# Fitting an antibody to a charged strand surface on oxalate decarboxylase

This site on oxalate decarboxylase OxdC poses a problem of mixed chemistry. Its strands carry an arginine and a glutamate beside small and branched hydrophobic side chains, while the surrounding loops present histidines and a leucine. A binder has to cover the nonpolar surface without leaving charges or backbone groups buried and unpartnered. All structures here are computed, so every effect on binding is a prediction and not a measurement.

Target sequence: MSQKDEFHNLEDGVGGLLRELAPGLTTRIFAGEQAMLSVVTIAPHASGTLHHHPEEQWGVLLEGTAIRVQGDEEIPVKKGDFWRTPGNVPHTMRAGPEGARVLDIFSPPRPEYRKPGKGFGA

Starting antibody Fv: VH: QITLKESGPTLVKPTQTLTLTCSFSGFSLSTPGVLLGWIRQPPGKALEWLALIFGSDFKFHTTSLKTRLTISKDTSKNQVVLTMTNMDPVDTATYYCARQYKGEDMNGPSVDIWGQGTTVTVSS VL: ELVLTQPPSVSAAPGQKVTISCSGSSSILEYHFISWYQQLPGTAPKLLIYDNNNRASGIPDRFSGSKSGTSATLGITGLQTGDEADYYCGTEQLSTAFTVFGGGTELTVL

Modelled complex:
Amino acid sequence: MSQKDEFHNLEDGVGGLLRELAPGLTTRIFAGEQAMLSVVTIAPHASGTLHHHPEEQWGVLLEGTAIRVQGDEEIPVKKGDFWRTPGNVPHTMRAGPEGARVLDIFSPPRPEYRKPGKGFGA
Amino acid sequence: QITLKESGPTLVKPTQTLTLTCSFSGFSLSTPGVLLGWIRQPPGKALEWLALIFGSDFKFHTTSLKTRLTISKDTSKNQVVLTMTNMDPVDTATYYCARQYKGEDMNGPSVDIWGQGTTVTVSS
Amino acid sequence: ELVLTQPPSVSAAPGQKVTISCSGSSSILEYHFISWYQQLPGTAPKLLIYDNNNRASGIPDRFSGSKSGTSATLGITGLQTGDEADYYCGTEQLSTAFTVFGGGTELTVL
């Protein structure tokens, strides 16, 4: 990664490693040394696969509405809401009628997201 | 042609372990949006999910039976296996292998493919 | 948590129309999509309707679905004796991926 590429914009669709997570869910992934950011775009009504991973995750709803699912809870979220998903807690999300855009943050970085691929990884 | 076929014993005694096998064809568990698992229906009663398995090997078991249930897959044989320990007469039911699917043009999933079911009687 | 409530039974004469209701919590309105299943006597269930109002392949158009407020409705027109069956509504509980089924409605064609 070039030193000139340290500055990014959430809306311009530029940069990062592009990955399809599920039908209707795509992301651009930006890996750092200690953290990894993933800008997820979710089509109207689309939902991810219920999954888990050892890495701690934070998420922020940037646009639209969604229902966040983690553990045994379904929590409606709106723009500006953010949450923490402890390691290995099963989670997913379903966007509302206008879709959603979410910033996901992983620490440490997820190894499977450092390479081209599809899905949520292992 | 998508098919699901259940196999296993139709009569077990109380305390025995039930093992049911679902042989499937015409699709892959690796297909996005596909889940496979087991639903039971006691005579004259409603449908109840027991367990589901994802292509990623992620699994869910109904909470009330979690300590008694194991679900696994053998992708080389196109099979999904349910094991249920300590059977009791109240577990008498028809057991269905079922596919839950959410395609790209769908908003929510549905249980779109069902096996014919196998009736298991637990008799003392 | 998610509970789908259906009437235990409904009946109507051949050629008439009938509706079967399915009620849920308020969260079912925004983020959940209803499916409907027909179970003929002695057979496995069959998918009729998905995504509230879309017919599954091969299902005749006299079967219809809708969702309004916290409830969903299966409609059957031109009722036939072969429609005598149990009918279930279902929706995904997102935290488990399981389809939660309603208790079922027995349709009798008189």

Antibody residues are marked VH or VL and numbered sequentially along each chain, not by an antibody scheme. Each variant is compared with its parent, the best design so far.

At the start, VL Y31 lies against target A66, I67 and G96 and makes a backbone hydrogen bond to target R94. VL E92 forms a salt bridge with that arginine, and VL H32 hydrogen-bonds to target E74. VL L94 covers target V69, E74 and R94, with VL S95 against target D72. VL F33 and VH N107 meet target H45, while VH F58 and F60 rest on target H52 and L50, respectively.

## VH F58Y + VH F60M + VL L94W

Predicted affinity falls sharply with these three swaps. In the parent, the CDR-H2 phenylalanines cover target H52 and L50, and VL L94 in CDR-L3 adds a backbone hydrogen bond to target E74 to its packing. Tryptophan may be too bulky for the leucine's place, but the variant cannot be positioned reliably, so no single swap can be blamed.

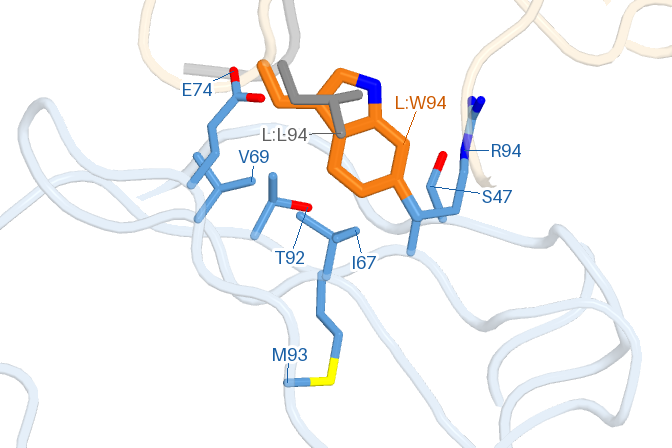
VL L94W is shown near target V69, E74 and R94, with the old side chain gray, the new one orange and target residues blue. Dashes in these pictures mark polar contacts in a single prediction; the description keeps to bonds found in a majority of the models.

## VL F33S + VL Q93H + VL L94W

This combination also brings a large fall in predicted affinity. Serine removes the ring that VL F33 sets against target H45, and histidine replaces a glutamine that only grazes target E74. No dependable complex emerges. VL L94W is common to both variants so far, which makes it suspect without isolating it.

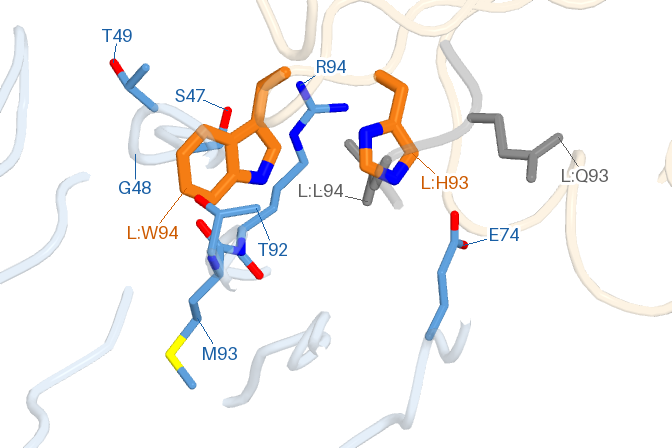
VL L94W and VL Q93H are overlaid on the parent's pose, near target T49, E74 and R94.

## VH K102E + VL I34F + VL F98L

With these swaps, predicted affinity falls steeply. VH K102 in CDR-H3 only brushes target S47 and R94, and neither VL residue holds a lasting contact with the target. The variant's placement is uncertain, and the old contacts do not explain the loss. The charge reversal or altered packing within the antibody could be responsible.

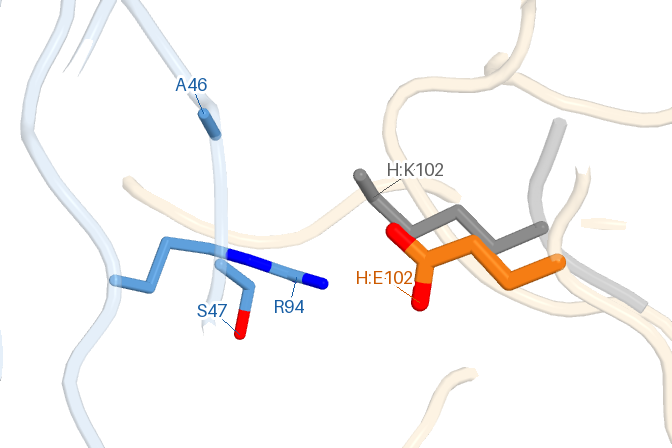
VH K102E appears with target A46, S47 and R94.

## VL Y31W

Predicted affinity rises with this single swap in CDR-L1. Tryptophan keeps the tyrosine's contacts with target A66, I67 and G96, along with the backbone hydrogen bond to target R94, and extends to target T65 and P76. The larger ring system probably covers this mostly nonpolar patch more completely. This variant becomes the parent.

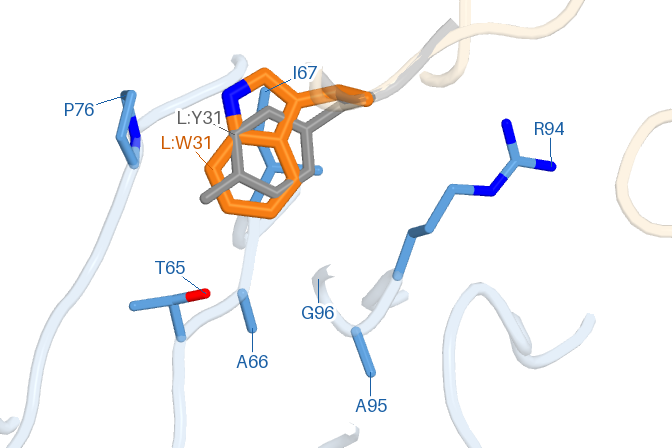
VL Y31W is drawn with target T65, A66, I67, P76 and G96.

## VH F58Y + VL S95R

Together, these swaps make predicted affinity fall far below the parent's. In that parent, VH F58 sits against target L50, H52 and P90, while VL S95 touches target D72 and makes a backbone hydrogen bond to target E74. Arginine looks like a natural partner for those acids, yet the variant has no convincing bound arrangement. Either its bulk or the hydroxyl added at VH 58 may fit poorly.

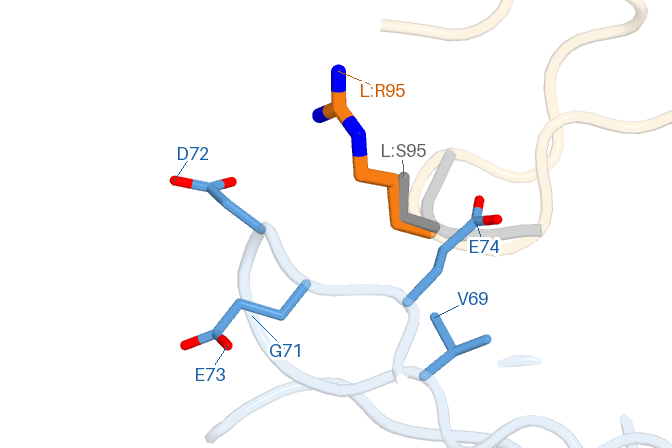
VL S95R is shown beside target D72, E73 and E74.

## VL F33I

Predicted affinity falls when isoleucine takes this CDR-L1 position. The parent's phenylalanine contacts both target H45 and R94, whose flat side-chain groups suit an aromatic neighbor. A shorter, branched side chain plausibly serves them less well, although the variant's structure is too uncertain to show its contacts.

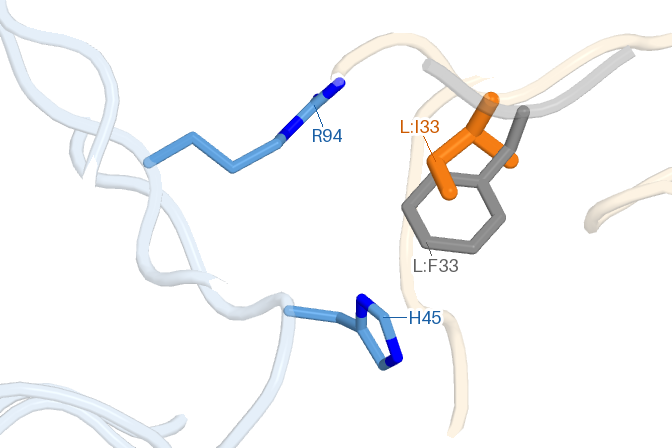
VL F33I appears with target H45 and R94.

## VH N107K

This CDR-H3 swap leaves predicted affinity essentially unchanged. Lysine rests on target H45 as asparagine does, but the backbone hydrogen bond to target R94 is absent. That bond may contribute little, or lysine may compensate in some other way. The parent stays, with its asparagine.

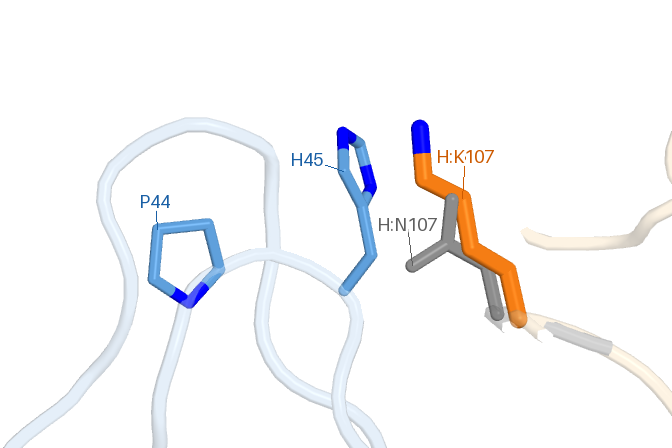
VH N107K is drawn beside target P44 and H45.

## VL F33W

With tryptophan here, predicted affinity falls. The new ring still meets target H45 but no longer lies against target R94, and VH N107 loses its backbone hydrogen bond to that arginine. Since VH N107K gives up the same bond at no evident cost, the lost packing is the likelier cause. Taken with the isoleucine result, this suggests that both the shape and the size of phenylalanine matter.

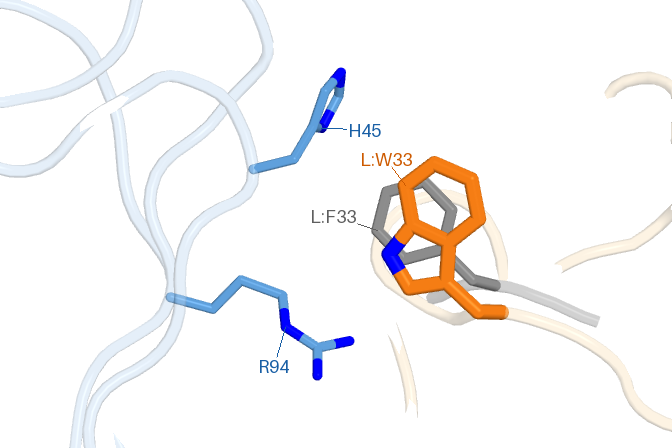
VL F33W is shown with target H45 and R94.

## VH K102L + VL W31M

A large fall in predicted affinity follows this pair. Methionine replaces the broad ring spanning target T65, A66, I67, P76 and G96, while leucine removes a charge near target S47. A thin, flexible side chain would be expected to cover the patch less well, but there is no trustworthy pose and the two effects cannot be separated.

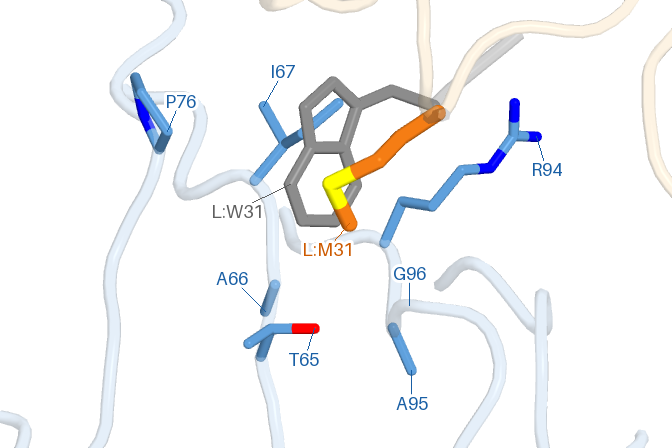
VL W31M appears with target T65, A66, I67, P76 and G96.

## VL W31Y + VL A97L

Here predicted affinity falls heavily. Returning to tyrosine presumably gives up the reach to target T65 and P76, though the new contacts cannot be assigned. The fall exceeds the earlier rise from tryptophan, which suggests an added cost from VL A97L. The parent's alanine only skims target L50, and so light a contact need not mean there is room for leucine.

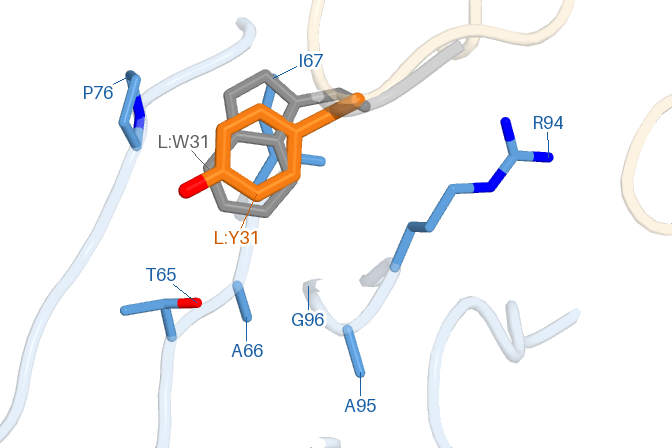
VL W31Y is drawn with target T65, I67, P76 and R94.

## VH K102E + VH G108Q + VL F33Y

Predicted affinity falls a long way with this set. Tyrosine adds a hydroxyl to the ring that meets target H45 and R94, and both VH swaps alter residues at the fringe of that arginine. The binding arrangement is unresolved. VH K102E again accompanies a large loss, but again in company, so its share is unknown.

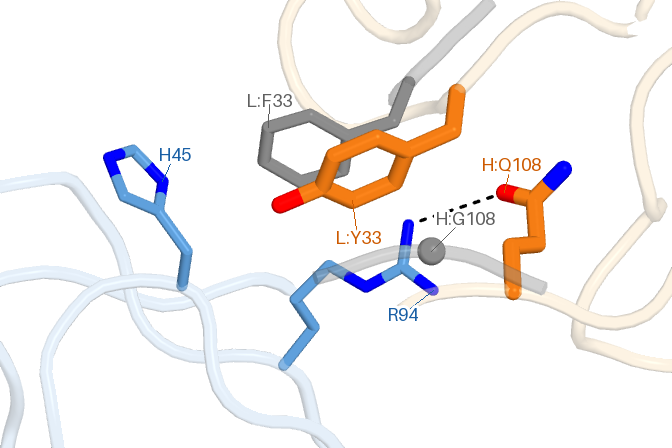
VL F33Y and VH G108Q are shown near target H45 and R94.

## VH F60T + VH N107Y + VH P109Y

Predicted affinity rises sharply with these three swaps. VH Y107 retains the packing against target H45 and the backbone hydrogen bond to target R94. VH T60 keeps only a trace of the phenylalanine's contact with target L50, and VH Y109 has no persistent contact where proline grazed target R94.

The new contacts appear elsewhere: VH K102 hydrogen-bonds to the backbone of target S47, and VL I28 settles against target I67. Replacing a proline could let CDR-H3 adjust and the antibody seat differently, but the swapped residues' own contacts do not explain the gain. All three swaps pass into the new parent, with none credited alone.

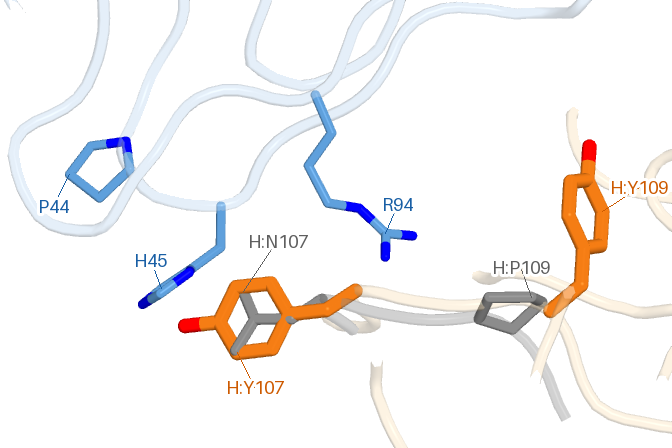
VH N107Y and VH P109Y appear with target P44, H45 and R94.

## VH G108E + VL I28L

This pair gives a further rise in predicted affinity. Where glycine hardly reaches target R94, VH E108 lies against it and forms a salt bridge, joining VL E92 as an acidic partner. VL L28 keeps the isoleucine's contacts with target E74 and P76 but loses target I67, and VH K102 loses its hydrogen bonding to target S47. The new charge pair plausibly outweighs these losses, although neither swap is tested alone. Both are carried forward.

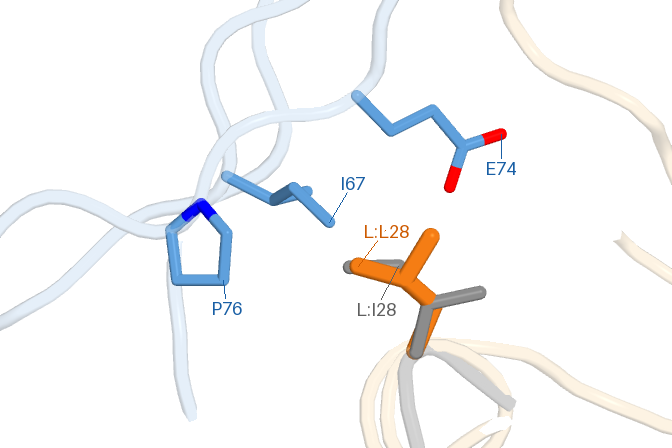
VL I28L is drawn beside target I67, E74 and P76.

## VH S56T + VL E92K

Predicted affinity falls steeply with these swaps. VL K92 loses the glutamate's salt bridge to target R94 and finds no stable contact in its place, while VH E108 stops packing against the same arginine. VH T56 gives up only a marginal touch on target A122. Putting a positive charge near the arginine is the likelier cause, though the pairing leaves that unproven. The parent is retained.

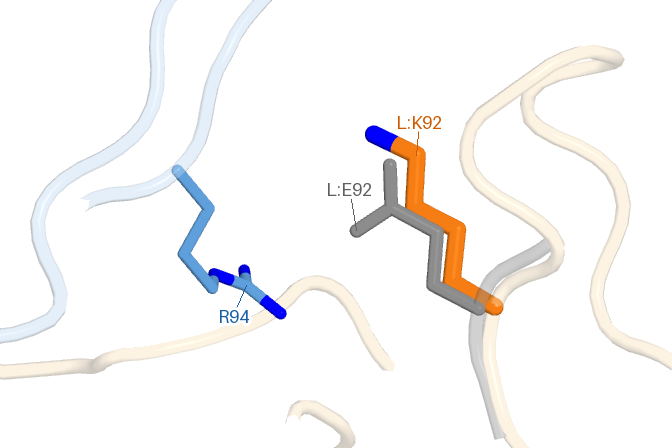
VL E92K is shown with target R94.

## The resulting design

The best design carries VH F60T + N107Y + G108E + P109Y and VL I28L + Y31W. Its predicted affinity is far above the starting design's, and its interface is modeled with confidence.

Final antibody Fv: VH: QITLKESGPTLVKPTQTLTLTCSFSGFSLSTPGVLLGWIRQPPGKALEWLALIFGSDFKTHTTSLKTRLTISKDTSKNQVVLTMTNMDPVDTATYYCARQYKGEDMYEYSVDIWGQGTTVTVSS VL: ELVLTQPPSVSAAPGQKVTISCSGSSSLLEWHFISWYQQLPGTAPKLLIYDNNNRASGIPDRFSGSKSGTSATLGITGLQTGDEADYYCGTEQLSTAFTVFGGGTELTVL

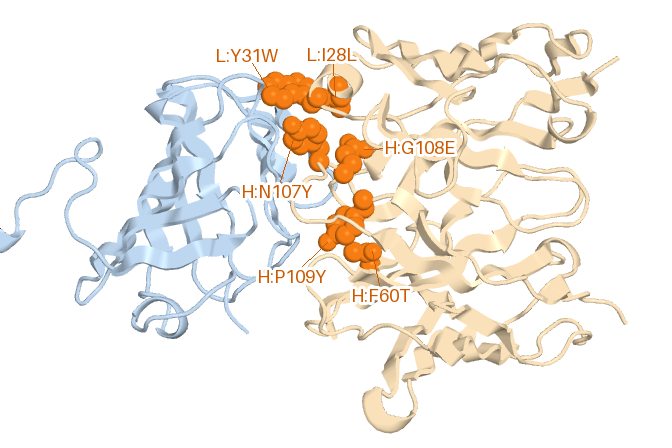
The whole final complex is shown with the target pale blue, the antibody pale orange and the side chains that differ from the start as orange spheres.

## What this target wants from a binder

The predictions favor an interface built around target R94, with glutamates at VL 92 and VH 108 to pair with its charge and phenylalanine at VL 33 to contact both it and target H45. They also favor a broad aromatic side chain at VL 31, where tryptophan covers the patch around target I67 and P76.

The preferred design keeps leucine at VL 94 over target V69, histidine at VL 32 as a hydrogen-bond partner for target E74, and phenylalanines at VH 54 and 58 around target L50. Threonine at VH 60 and tyrosines at VH 107 and 109 are supported as a set, as is leucine at VL 28 with glutamate at VH 108.

The predictions argue directly against isoleucine or tryptophan at VL 33. With less certainty, because these swaps come in combinations, they also argue against a positive charge at VL 92, methionine at VL 31, tyrosine at VH 58, replacing the lysine at VH 102, and extra bulk at VL 94, 95 or 97.